Substitutions in a minibinder against a putative Streptomyces spirocyclase

The target was a putative spirocyclase from Streptomyces. Its binding site consisted of β-strands and their connecting loops, with hydrophobic side chains bordered by acidic ones.

Target sequence: MSAQPIQSSDDALRDSVPAESGEVAFPGRPDVAVEMRQLDFLLGDFRIEYTNLTTETVTTGEATCSTRPLADGRFYELTQRVPVPGLVATWLIGWSDVDNRFVSFYYDDWGHHGRFTGPGWVDGHFKLTGDSAVFGARHGFVEDFEIVDSDHLVKHGFVVVGDDLVPGDILHFHRI

Starting minibinder, 79 residues: GVKMISEQEFKEIKKAIFDVIEKLKEEHPEQDLTVKELVEFVKKNEVVKKKLKKYGIKHPDDIIKHVVLFVMVYFAFFG

Predicted structure:
Amino acid sequence: MSAQPIQSSDDALRDSVPAESGEVAFPGRPDVAVEMRQLDFLLGDFRIEYTNLTTETVTTGEATCSTRPLADGRFYELTQRVPVPGLVATWLIGWSDVDNRFVSFYYDDWGHHGRFTGPGWVDGHFKLTGDSAVFGARHGFVEDFEIVDSDHLVKHGFVVVGDDLVPGDILHFHRI
Amino acid sequence: GVKMISEQEFKEIKKAIFDVIEKLKEEHPEQDLTVKELVEFVKKNEVVKKKLKKYGIKHPDDIIKHVVLFVMVYFAFFG
């Protein structure tokens, strides 16, 4: 953290306020961003029915997701468990005041990882865009959530190929 | 702009490419064709070219590489 000696022009509007001493106080912890409420649709436990469109023949399967607050509400952690072929993935999602966007980090126990951002809800879609190192290469992805109802979410995953969005998978989350 | 390929379009693209790959394997049963070699053969196939043009694919070579790589690998992708 670099210290900057800054004089605010607002101080000129307060005639009787004494000049501050020479020390800059450490900033207090910011409140939880109100934008974090946009992630509440993810909280809880879900059974997942998924369709993988990337394979030679379309495949289906089941998984689970448990989403809990972390860091005193400043991030939500999604833990996805895919029993076949055996994969546990983590998404961390939080609001960045600095970036004015959601930020997200992905990693799993196959050694994959990714970084994503998104604007939050727009026209009924909560999208995260970024890239990941998976399957031996770096790929761009778009992860697109929609709410069907309070107990049913749909996420469409797309792979970015040049200027094209190629279908990847579809996940139906059903709250338990 | 960004072209969003529909599920049906992608299914048809995969089928066209897979049909070429299967035919190549039948014609060359003793050879282990590399991903690069498969991509080059698929790129020249007229049925694949017409299908990609029909759907307005902006980057046909990249789509072919993507499909060949993922078709040859049966791992579930989970985003």

Initially, the binder's N-terminal loop made backbone hydrogen bonds with target D163 and L165, helix 1 lay against target L53 and P167, and helix 4 reached from target V161 to F135. All structures and binding outcomes here were computed, and none was measured experimentally. Each round modified the baseline, the best design up to that point.

Round 1. M72R+A76F strengthened the modelled interaction and became the baseline. In helix 4, A76 had only grazed target N52, whereas F76 rested against target P85. Binder position 72 had no steady contact before or after. The larger ring plausibly reached nonpolar surface that alanine could not, although neither substitution was tested alone.

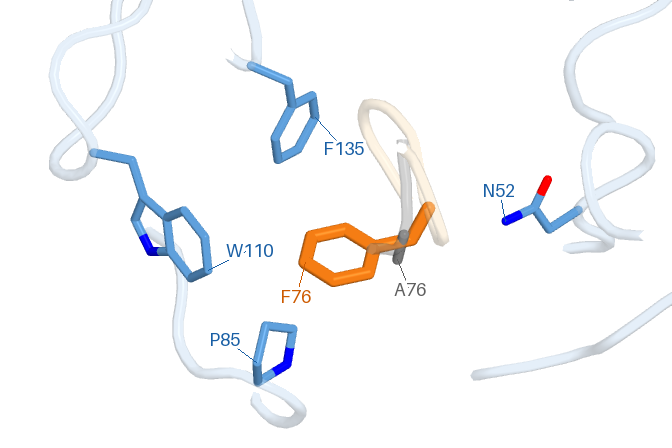
A76F with target N52, P85, W110 and F135, showing the old side chain in gray, the new one in orange and target residues in blue. Each close-up shows one of several predicted models, with close polar atoms joined by dashes; the discussion ignores those that don't recur across predictions.

Round 2. H66F was predicted to improve binding and was kept. The helix 4 histidine had touched target V159 and V161; phenylalanine retained both and added target H139. A nonpolar ring probably suited this valine-rich patch better than the polar imidazole.

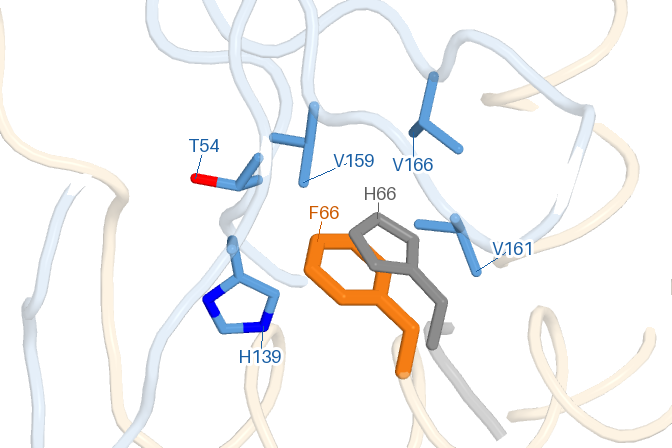
H66F with target T54, H139, V159, V161 and V166.

Round 3. With E9K+V35Y+F70M, computed binding went down, and the baseline stood. Binder F70 had lain against target A137 and H139, while M70 met target T54 instead. Positions 9 (helix 1) and 35 (helix 2) made no steady contact in either form. Losing the ring may have mattered, but its effect was not isolated.

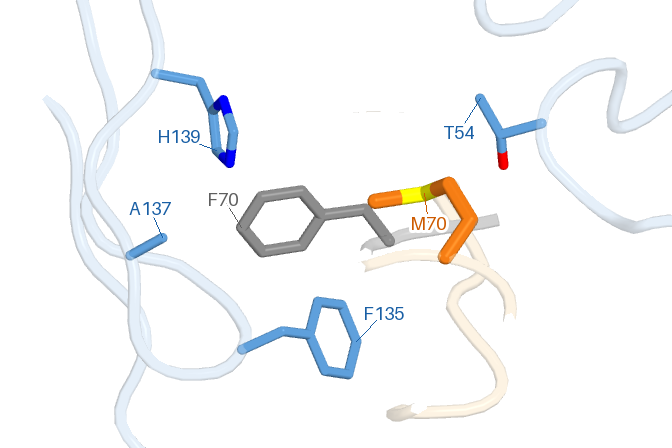
F70M with target T54, F135, A137 and H139.

Round 4. K11E+V35Y was predicted to bind more tightly and was carried forward. In helix 1, K11 had leaned on target V58, whereas E11 only brushed target L53 and V58. Binder Y35, like the valine, had no steady partner. Elsewhere, binder M4 gained contact with target L165, and binder E7 with target P167. The substituted residues' own contacts did not explain the gain.

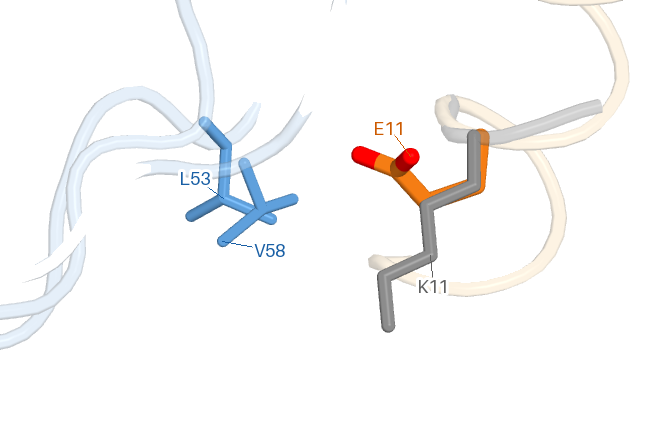
K11E with target L53 and V58.

Round 5. P60K was predicted to be severely damaging and was discarded. The proline, at the start of helix 4, had no steady target contact, yet the variant could not be placed reliably on the target. Proline restricts the backbone and often initiates helices, so its role may have been structural.

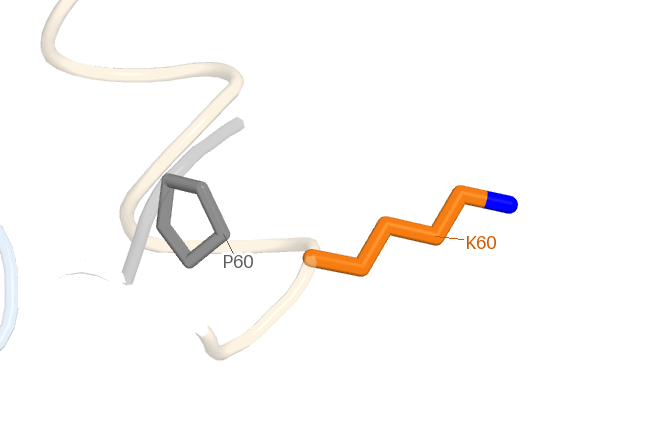
P60K, with the variant laid onto the earlier design's pose.

Round 6. E11K+I57G made the modelled interaction much weaker and was not kept. The restored lysine lacked the glutamate's faint contacts with target L53 and V58. In the loop before helix 4, G57 formed a backbone hydrogen bond to target D164, which isoleucine had only skimmed, but binder H59 lost its bond to the backbone of target D163.

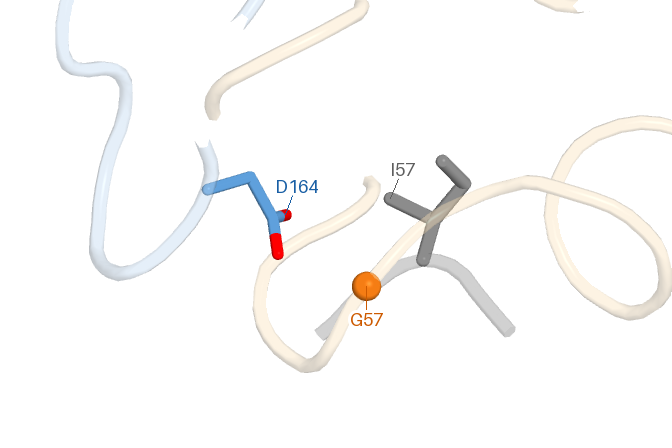
I57G with target D164.

Round 7. I57G alone was predicted to impair binding, leaving the baseline unchanged. Both residues only grazed target D164, but binder I63 lost contact with target V161. Glycine may have loosened the loop in this design. The larger drop in round 6 suggested that glutamate was preferable to lysine at binder position 11, at least alongside G57.

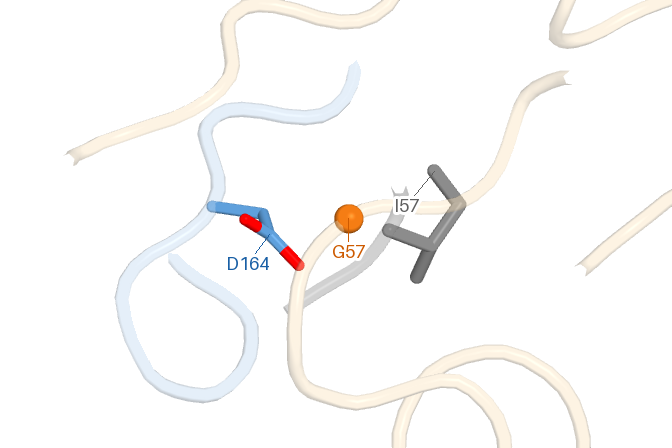
I57G beside target D164.

Round 8. Computed binding fell with E9K+Y55W, and the pair was dropped. Neither position 9 nor position 55, in helix 3, steadily touched the target before or after. Binder K3 and H59 lost contacts with target D164 while binder V2 and I5 gained them, leaving no clear explanation.

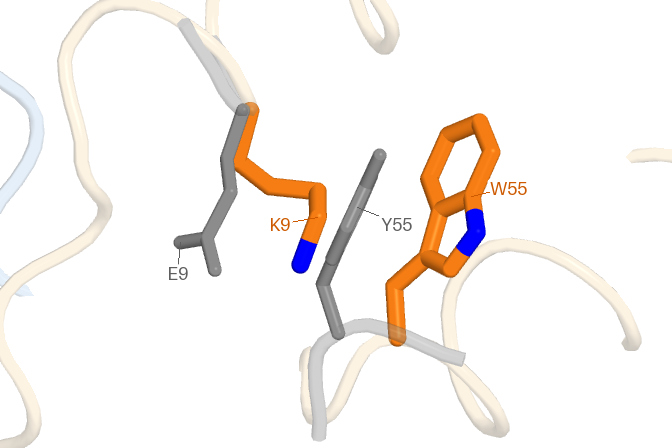
E9K+Y55W on the binder.

Round 9. I64V sharply lowered computed binding and was rejected. This helix 4 isoleucine had no steady target contact, yet removing one methylene group left the binder's placement uncertain. Internal packing may have been sensitive in this particular baseline; the interface contacts offered no reason.

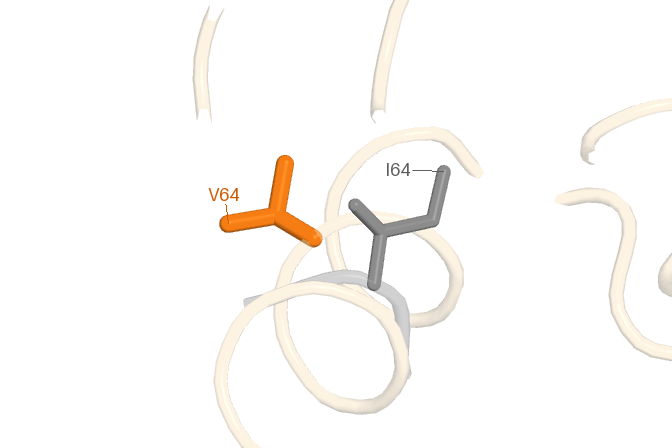
I64V, with the variant laid onto the earlier design's pose.

Round 10. V48L+K49Q+F78N was predicted to bind far more tightly and became the baseline. Binder F78, in helix 4, had rested on target V82, whereas the smaller, polar N78 lightly touched target T57. Positions 48 and 49, in helix 3, remained without steady contacts. The binder shifted, bringing its M4 against target P167, its F10 against target T54 and its E9 near the like-charged target D164. Removing the ring or repacking helix 3 may have allowed a better fit, but these contributions were not separated.

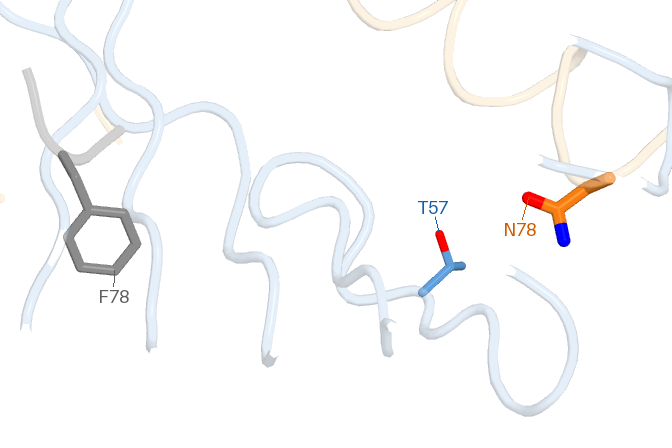
F78N with target T57, the old binder laid onto the new pose.

Round 11. D62T+F70Q+F76Y, all in helix 4, greatly weakened the modelled interaction and was discarded. T62 still touched target V161 but lacked the aspartate's hydrogen bond to the backbone of target G162. Q70 traded packing against target T54, V159 and G168 for marginal contacts. Y76 lost the phenylalanine's hold on target P85, L87, W110 and F135, and the binder moved. Added polarity probably suited these largely nonpolar patches poorly, though no single substitution could be blamed.

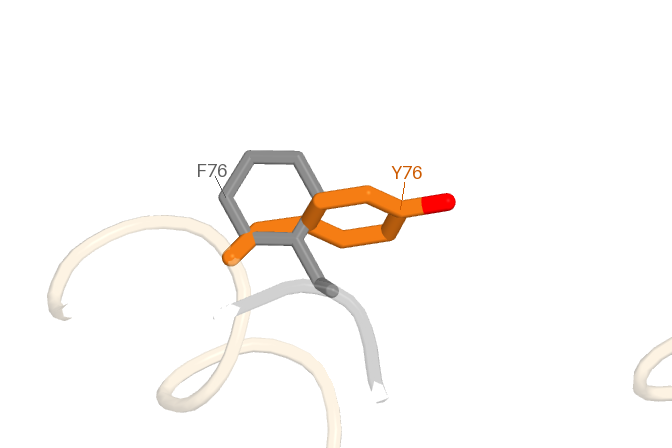
F76Y, with the old binder laid onto the new pose.

Round 12. F18K+I57G+F70M left computed binding about the same and was not adopted. In helix 1, F18 had no steady partner, while K18 touched target T55 and formed a salt bridge with target E56. Binder M70 kept target T54 but lost V159 and G168, and binder position 57 had no steady contact in either form. The salt bridge may have offset the lost packing.

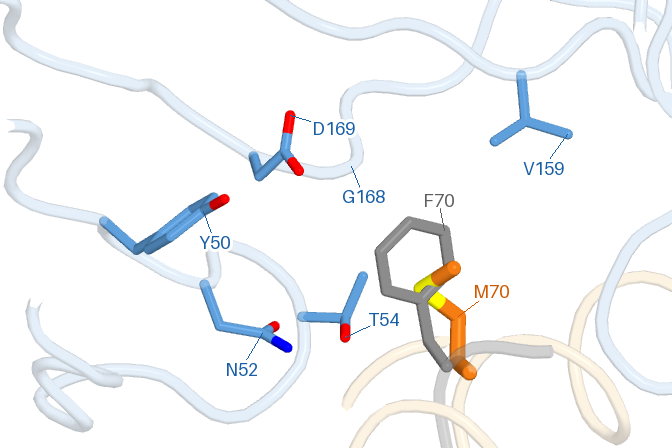
F70M with target Y50, N52, T54, V159, G168 and D169.

Round 13. V2K+K65E was predicted to bind far more weakly, so the baseline stayed. In the N-terminal loop, K2 kept target D163 and L165 but lost D164. In helix 4, K65 had hydrogen-bonded to the backbone of target R138 and lain against target H139; E65 did neither, and the pose shifted. Glutamate cannot replace lysine as a hydrogen-bond donor, a plausible cause that was not tested separately.

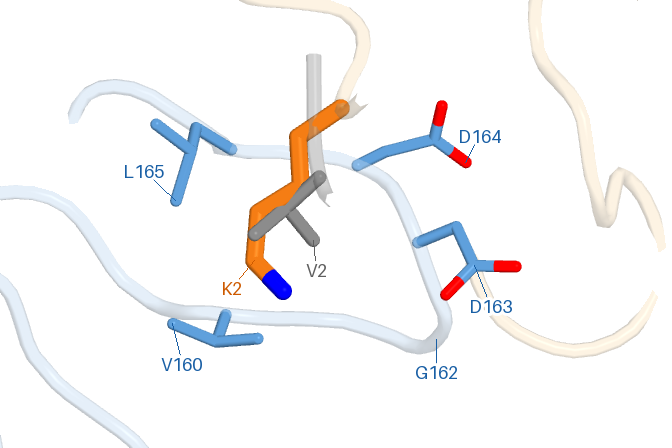
V2K with target V160, G162, D163, D164 and L165.

Round 14. E9K+I64V was predicted to be tolerated, with no clear gain, and was not carried forward. Binder K9 replaced the like-charge approach to target D164 with a salt bridge, while position 64 still had no steady contact. Given round 9, either the bridge compensated for valine or the newer baseline accommodated it better.

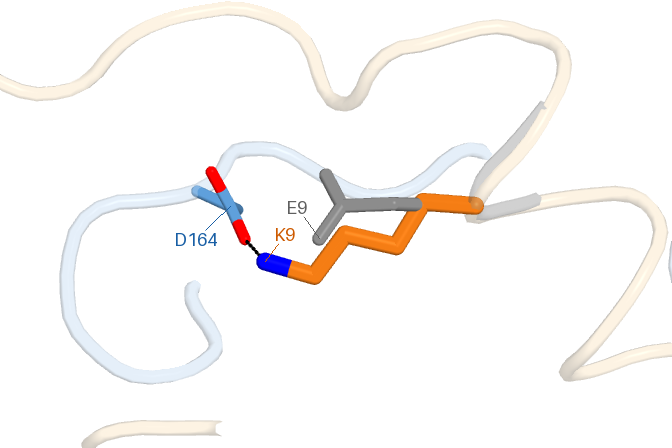
E9K with target D164.

Round 15. With S6G+F70M, computed binding dropped steeply, and the baseline was retained. M70 again kept only target T54. Binder position 6 had no steady contact either way, but the pose shifted and binder K3 lost its backbone hydrogen bonds with target D163 and L165. Since F70M had been tolerated in round 12's combination, glycine may have contributed by loosening the N-terminal loop.

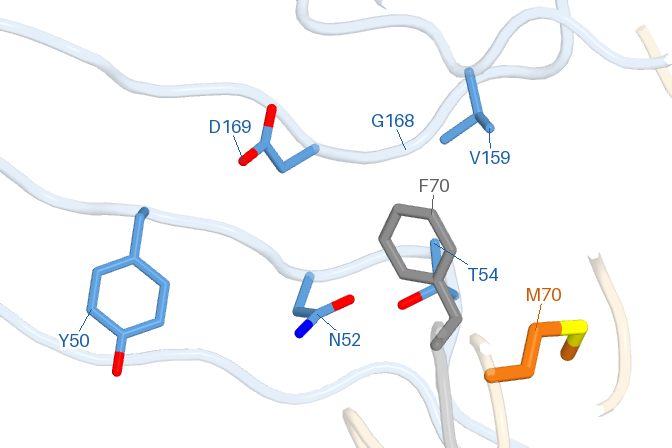
F70M among target Y50, N52, T54, V159, G168 and D169.

The best design came from round 10. It carried K11E+V35Y+V48L+K49Q+H66F+M72R+A76F+F78N and was predicted to bind far more tightly than the starting design, with a confidently modelled interface.

Final sequence: GVKMISEQEFEEIKKAIFDVIEKLKEEHPEQDLTYKELVEFVKKNEVLQKKLKKYGIKHPDDIIKFVVLFVRVYFFFNG

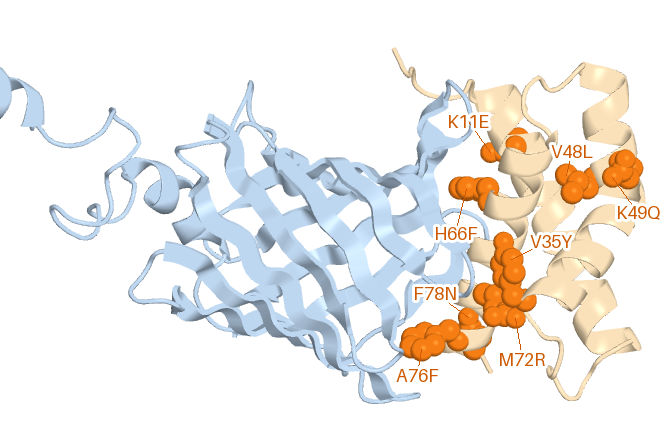
The final complex, with the target in pale blue, the binder in pale orange and side chains that differ from the start as orange spheres.

Overall, the predictions favored a binder that paired its backbone at K3 and I5 with the target's D163–L165 stretch, supported by hydrophobic side chains at binder M4 and F10. On helix 4 they favored nonpolar rings: F66 against target V159 and V161, F70 against target T54, V159 and G168, and F76 against target P85, L87, W110 and F135. Of these, only F66 was tested alone. The preferred design also offered the target backbone a hydrogen-bond acceptor at binder D62 and a donor at K65.

Variants adding salt bridges to target E56 or D164 brought no net predicted gain. The predictions disfavored replacing binder P60, as well as combinations that made positions 70 and 76 more polar, reversed the charge at 65 or put glycine at 6. Shrinking binder I57 or I64 was risky but depended on context, so even residues with little target contact called for care.